Interviewer: The target is a KTSC domain-containing protein from Ruminococcus sp. AM42-11, possibly just one domain of it, and the binder is a nanobody, numbered sequentially along its chain.

Target sequence: MKKVYIKFLFITKKVECYKINKRIKDVFNSAVYDQNRRISMAMMEGKKHTTFIFANDEYYFNPWNTYKKQYRQILFDMGMKYYKRYKIDGDKISWD

Starting binder: QVQLQESGGGLVQAGGSLRLSCAASAANFSNYVMGWYRQAPGKERAAAAAAADSPYTKAADSVKGRFTISRDNAKNTVYLQMNSLKPEDTAVYYCAAVDISIAFTLYWGQGTQVTVSS

A model of the two together, with the target as the first chain:
Amino acid sequence: MKKVYIKFLFITKKVECYKINKRIKDVFNSAVYDQNRRISMAMMEGKKHTTFIFANDEYYFNPWNTYKKQYRQILFDMGMKYYKRYKIDGDKISWD
Amino acid sequence: QVQLQESGGGLVQAGGSLRLSCAASAANFSNYVMGWYRQAPGKERAAAAAAADSPYTKAADSVKGRFTISRDNAKNTVYLQMNSLKPEDTAVYYCAAVDISIAFTLYWGQGTQVTVSS
Repeated sequence: MKKVYIKFLFITKKVECYKINKRIKDVFNSAVYDQNRRISMAMMEGKKHTTFIFANDEYYFNPWNTYKKQYRQILFDMGMKYYKRYKIDGDKISWD
Repeated sequence: QVQLQESGGGLVQAGGSLRLSCAASAANFSNYVMGWYRQAPGKERAAAAAAADSPYTKAADSVKGRFTISRDNAKNTVYLQMNSLKPEDTAVYYCAAVDISIAFTLYWGQGTQVTVSS
């Protein structure tokens, strides 16, 4: 009984960790699309920079993005790695 | 890779109108930001208008209110409606595209000449 109960709790915790990791991945992919859309529009406008949304608090406070707020630090770290080819200074992302 | 073909350029009197078209050969046209640049004689190529895959559009301040960009994703086509044309609008107009998935490279069309006479 006790060993079976402990094994069940361990399996349940693994399932919850998987769900959290999948949500973070889905949220990050959505944020990457949003960031790339901003970069693409700015490039088409002839600009050399735009907002780096992973460092922008107003992006996380948007009612449509409320669950992104709890993943702010991990999303920021992932965004900094993903956009290494760009120049990032605070909430500003730039290209030549 | 996307290929872009402009059409609709020509000679027009000041105050007149023209509609430019750009046909794109792309597997996923909605994944592109489309736009128009222009290059007047002796000047650098400059942005004129941009349109994302949604109703997000932007026009340069110099043509705001006179030029309207639109797109038809079903036809893989972007349009530039140019009204109240002035001699200073004389330029080669280029269709441009950026693939949102990459967000790094502009693709260019061959250009179409627009000449506005007084």

Where does the nanobody sit?

Designer: On a helical stretch of the target from Y33 to E45, which includes M41, M43 and M44, and on nearby loop residues such as G46 and Y86. It uses all three CDR loops and part of its framework. Nothing here comes from an assay: the structures and all effects on binding are computed.

Interviewer: The first trial is A103->P, in CDR3. Could it weaken the interaction?

Designer: Unlikely; it is predicted to strengthen it. Like alanine, proline rests against target N36 and I39 and keeps a backbone hydrogen bond to Y86. Binder V98 now reaches target M43, and binder F104 reaches Y86. Proline's ring may hold the loop in a shape that fits. This becomes the best design so far.

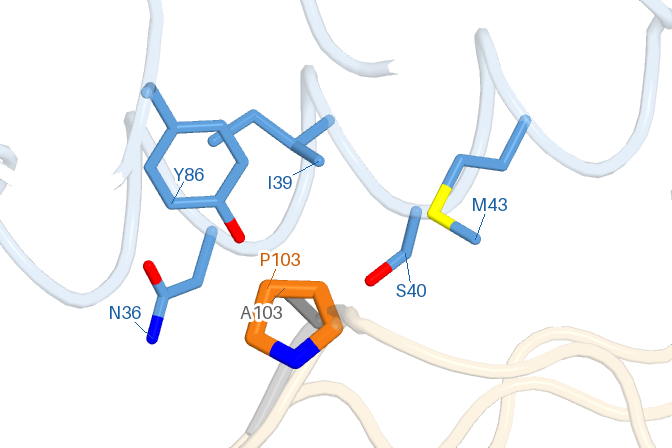
A103->P near target N36, I39, S40, M43 and Y86, with the old side chain gray, the new one orange and target residues blue. Only one of the repeated predictions is pictured each time, with dashes for its possible hydrogen bonds; a bond that most other predictions lack is treated as absent in the text.

Interviewer: How does binding shift, if at all, with P103->K/L106->V?

Designer: Sharply downward, in the prediction, so both edits are dropped. These CDR3 positions supply the proline's contacts and a leucine against target M44. The variant has no reliable placement, so I can't say which loss matters.

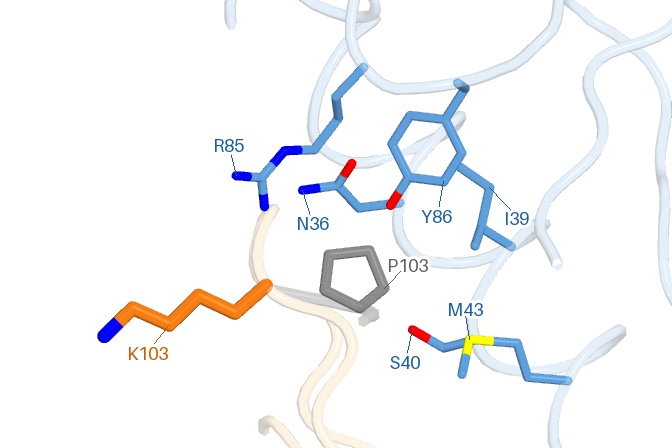
P103->K laid onto the earlier pose, near target N36, I39, S40, M43, R85 and Y86.

Interviewer: Does I102->S lose or gain affinity relative to the best design so far?

Designer: It gains predicted affinity and is carried forward. Neither residue at this CDR3 position touches the target steadily, and binder A52 and V98 actually lose target M41 and M43, so contacts don't explain it. Perhaps a small polar group suits an exposed spot better than a greasy one.

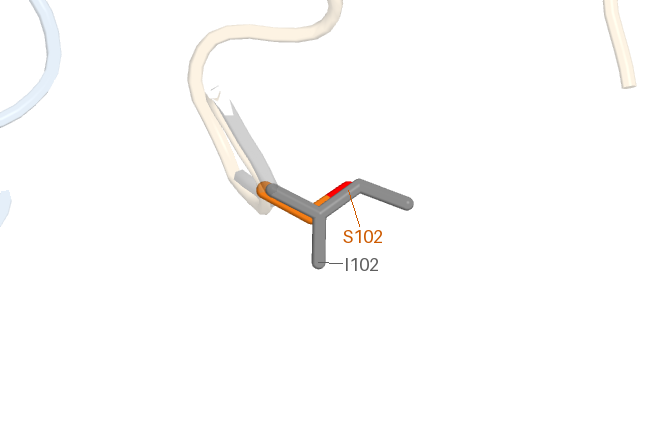
I102->S, with no target residue close enough to draw.

Interviewer: Could V98->I, also in CDR3, weaken the interaction?

Designer: Yes, the model suggests it does, so valine stays. Valine leans on target S40, while isoleucine also reaches M43 and M44. Binder L106 loses M44, though, so the extra carbon may simply crowd a neighbor.

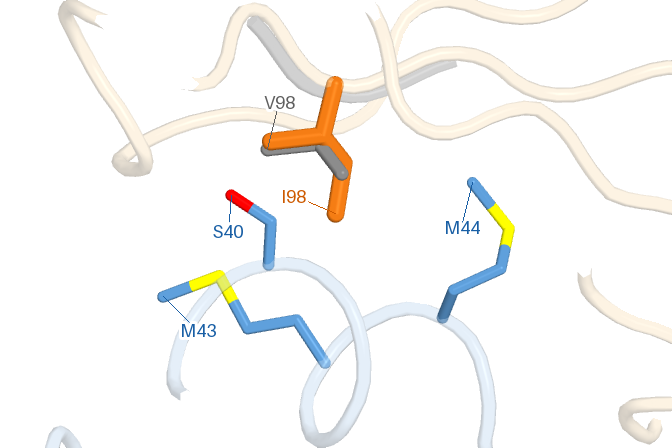
V98->I near target S40, M43 and M44.

Interviewer: What shift does S54->D bring?

Designer: Essentially none is predicted, and serine stays. This CDR2 serine only grazes target R37. An acid could in principle pair with that arginine, but the aspartate makes no lasting contact.

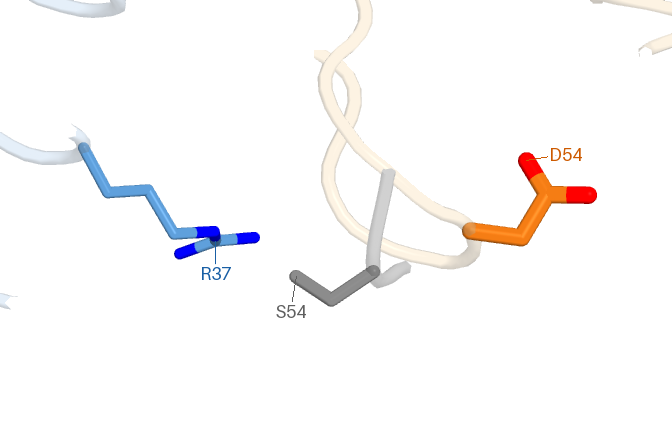
S54->D near target R37.

Interviewer: Is G35->Y a loss or a gain?

Designer: A predicted loss, and it isn't kept. The CDR1 glycine just brushes target M44. With tyrosine, the nanobody docks differently, setting the ring against target Q73 and I74 with a hydrogen bond to D77. I infer that the original arrangement has no room for it.

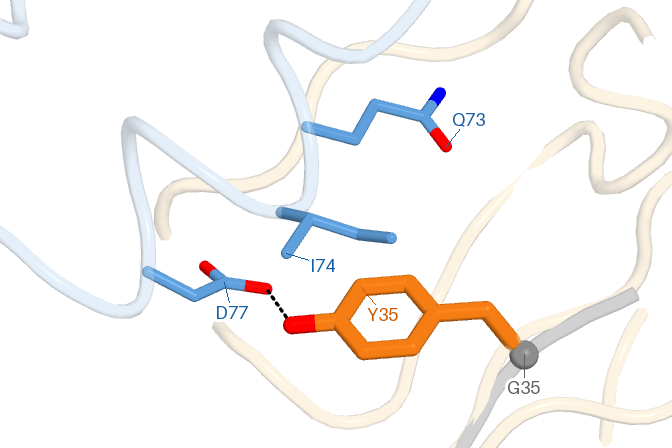
G35->Y with the old binder laid onto the new pose, near target Q73, I74 and D77.

Interviewer: Could P103->I/F104->I weaken the interaction?

Designer: Yes, it is expected to weaken it greatly, so neither edit stays. I103 still meets target N36 and I39 but gives up S40 and the hydrogen bond to Y86. I104 loses phenylalanine's contacts with target R85 and Y86. Adjacent branched residues may reshape CDR3, but their effects can't be separated.

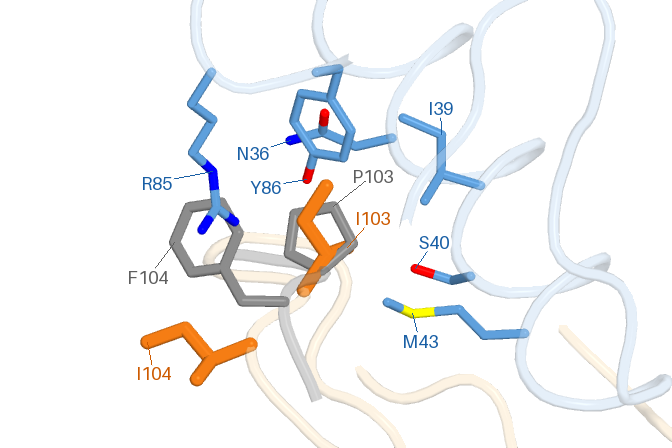
P103->I/F104->I near target N36, I39, S40, M43, R85 and Y86.

Interviewer: Which way, if any, does binding move with V33->N/T105->R?

Designer: Far downward, by the model, and the pair is discarded. In CDR1, valine covers target S40, M41 and M44; asparagine hydrogen-bonds to S40 but leaves both methionines. CDR3 position 105 only skims target M43 either way, and binder I100 loses target Y33. Losing nonpolar cover on the methionines is a plausible cause, though the arginine may contribute.

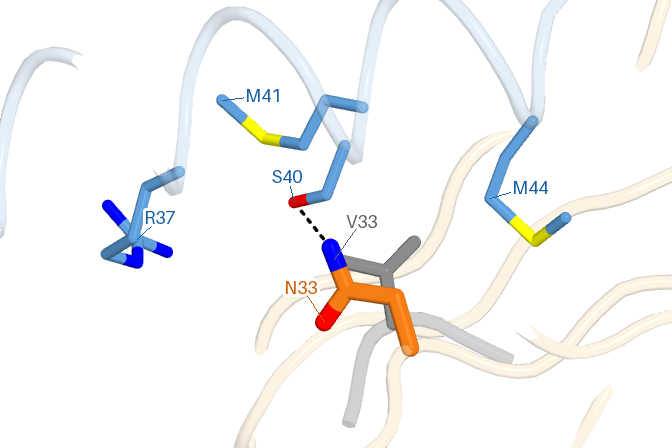
V33->N near target R37, S40, M41 and M44.

Interviewer: Does G35->A lose or gain affinity?

Designer: It loses a great deal of predicted affinity, so glycine stays. The model can no longer settle on a binding arrangement. Alanine adds only a methyl group, which suggests very tight space beside target M44, or a backbone that needs glycine.

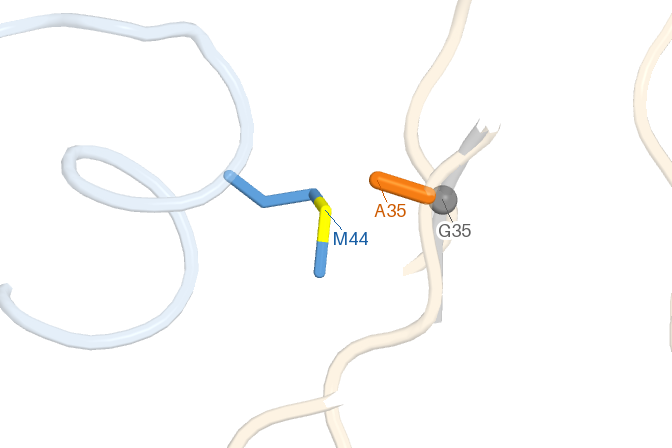
G35->A laid onto the earlier pose, near target M44.

Interviewer: Could S54->N weaken the interaction?

Designer: Unlikely; predicted binding stays similar, and the edit isn't adopted. Asparagine gives up serine's faint touch on target R37, while binder D53 forms a salt bridge to that arginine. Position 54 seems peripheral.

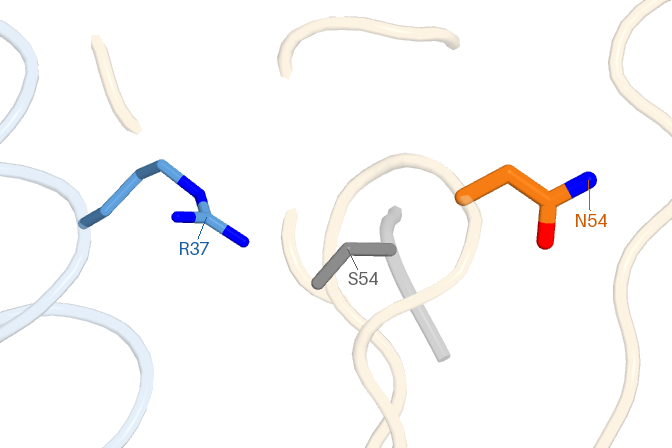
S54->N near target R37.

Interviewer: How does binding respond to K58->S/I100->W?

Designer: The prediction shifts downward, so both are set aside. In CDR2, serine replaces lysine's packing on target E45 with a hydrogen bond and removes a positive charge near target K47. In CDR3, tryptophan keeps target Y33 and the backbone hydrogen bond to N36, but loses isoleucine's packing on N36 and R37. The flat ring may fit less snugly, although either edit could be responsible.

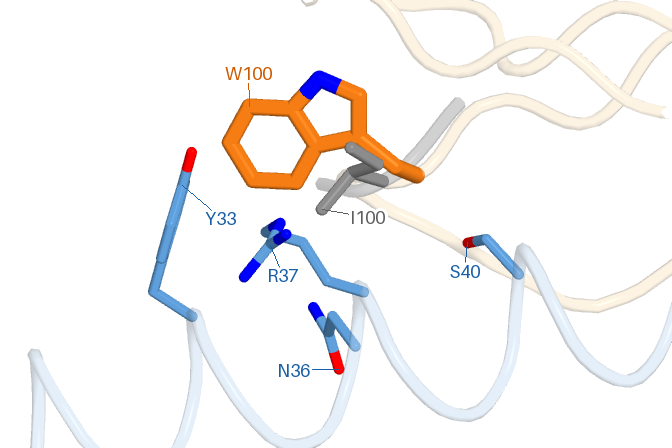
I100->W near target Y33, N36, R37 and S40.

Interviewer: Is affinity lost or gained with V33->Q/A50->Y?

Designer: Lost, according to the model, and neither is kept. Both positions, 33 in CDR1 and 50 in CDR2, hold target M44 but let go of M41. The tyrosine reaches target E45, which binder A47 and K58 lose, and binder Y37 loses its hydrogen bond to target G46. The larger pair may push the framework away.

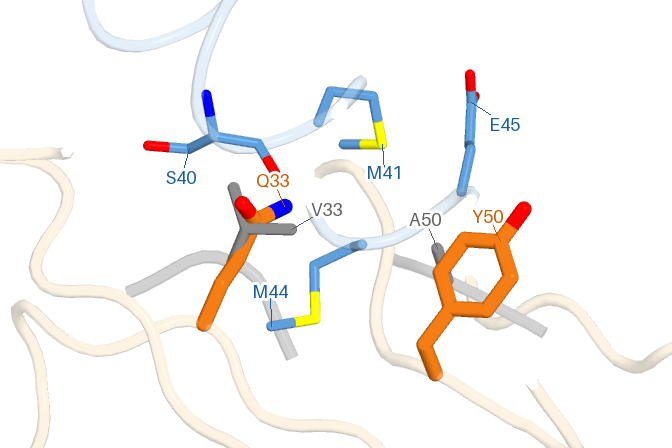
V33->Q/A50->Y near target S40, M41, M44 and E45.

Interviewer: Could K58->R weaken the interaction?

Designer: Probably not; it is modelled as about the same, so lysine stays. Arginine still lies against target E45 and adds a salt bridge to it. It also remains near the positive target K47, which may offset that attraction.

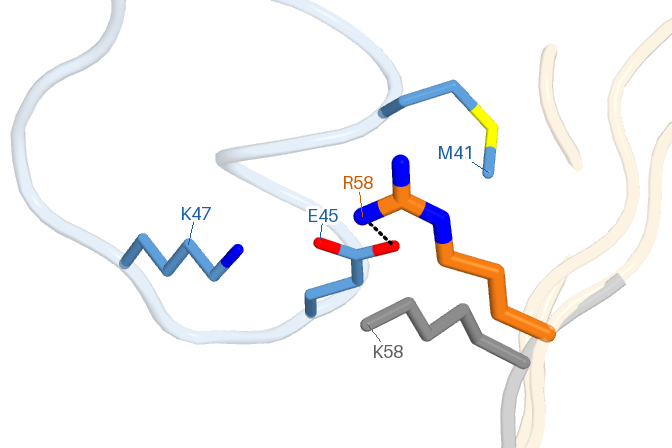
K58->R near target M41, E45 and K47.

Interviewer: Does binding shift with A50->P/I100->T?

Designer: It is predicted to fall, and the pair is dropped. Proline loses alanine's hold on target M41 and M44. Threonine keeps the backbone hydrogen bond to target N36 but trades packing on Y33, N36 and R37 for S40. Binder Y37 also loses its bond to target M43, and binder A47 and K58 leave E45. With both ends of the site disturbed, I can't single out one edit.

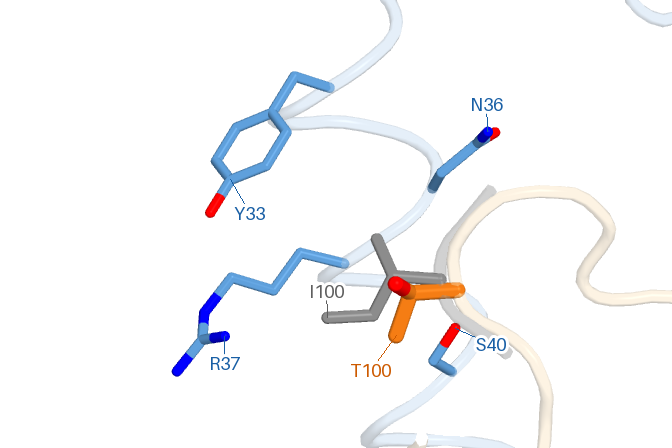
I100->T near target Y33, N36, R37 and S40.

Interviewer: What about G35->N, loss or gain?

Designer: A large predicted loss, so glycine remains. No dependable docking emerges. Tyrosine, alanine and asparagine differ widely in size and polarity, so the likely problem is having any side chain here, next to target M44.

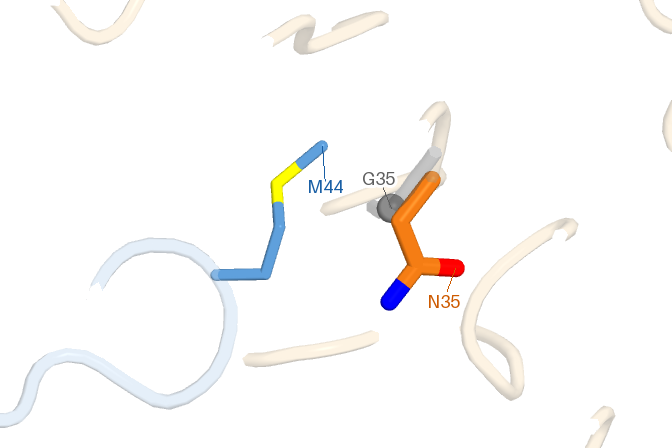
G35->N laid onto the earlier pose, near target M44.

Interviewer: Could A50->F weaken the interaction?

Designer: Yes, the prediction is that it does, and alanine stays. Phenylalanine retains target M41 and M44 and adds E45, but binder A47 and K58 lose E45, as they do in the tyrosine and proline variants. Rings often suit methionine, yet this one appears to displace its neighbors.

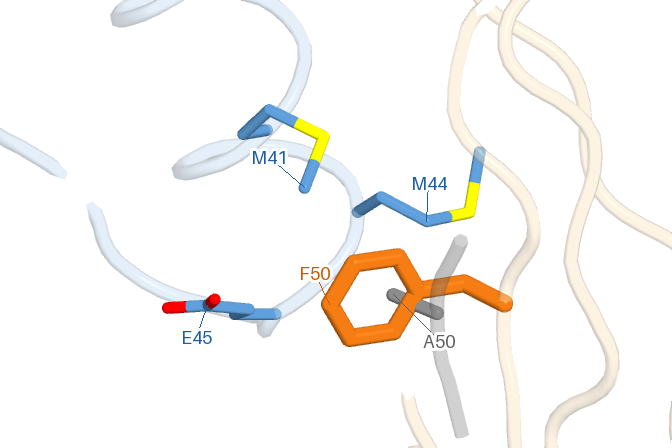
A50->F near target M41, M44 and E45.

Interviewer: How does binding shift, if at all, with S101->R/F104->G?

Designer: Upward, in the prediction, and both CDR3 edits are kept. Serine only brushes target N36, and arginine just brushes N36 and Y33. Glycine gives up target R85 and Y86 and merely grazes M43. Binder P103 loses its bond to Y86, and binder L106 leaves M44. In return, binder N31 hydrogen-bonds to target Y33, and binder D53 forms a salt bridge with R37. The loop may settle differently along the helix, but the contacts don't fully explain the gain, and neither edit is tested alone.

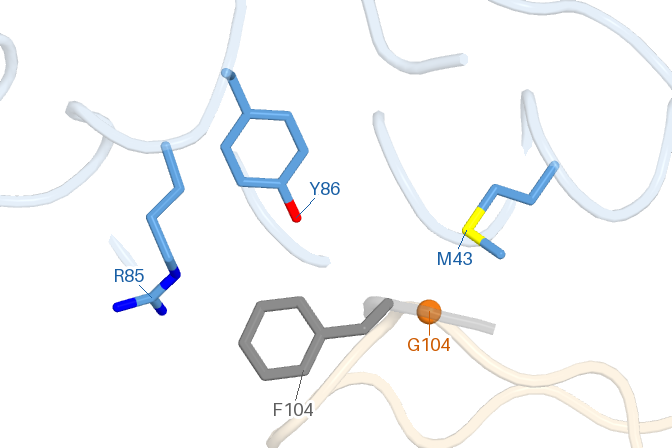
F104->G near target M43, R85 and Y86.

Interviewer: Which design is best overall?

Designer: That one, carrying S101->R/I102->S/A103->P/F104->G. It is predicted to bind far better than the start, with a confidently modelled interface.

Final binder: QVQLQESGGGLVQAGGSLRLSCAASAANFSNYVMGWYRQAPGKERAAAAAAADSPYTKAADSVKGRFTISRDNAKNTVYLQMNSLKPEDTAVYYCAAVDIRSPGTLYWGQGTQVTVSS

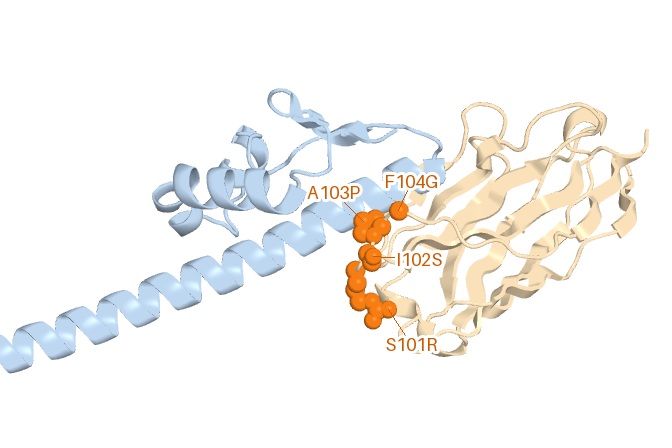
The whole final complex, with the target pale blue, the binder pale orange and side chains that differ from the start as orange spheres.

Interviewer: So what does this target want from a binder?

Designer: The predictions favor compact nonpolar residues around its methionines. Binder V33 and A50 cover target M41 and M44, binder A96 meets M44, and binder V98 sits on S40, with glycine at 35 apparently leaving room. Framework Y37 hydrogen-bonds to the target backbone at M43, M44 and G46, while binder A47 and K58 hold E45.

At the other end, they favor binder I100 against target Y33, N36 and R37, an acid at binder 53 facing R37, and proline at 103 against target N36, I39 and M43. The neighboring CDR3 positions do well with polar residues or glycine, and contact with target R85 and Y86 seems dispensable. Position 54 accepts small polar residues, and 58 takes lysine or arginine.

They disfavor side chains at binder 35 and extra bulk at 50 or 98, and, less certainly because those edits come in pairs, polar residues at 33 or replacing I100 or P103. An added contact seems to be worth little here if it dislodges the ones around it.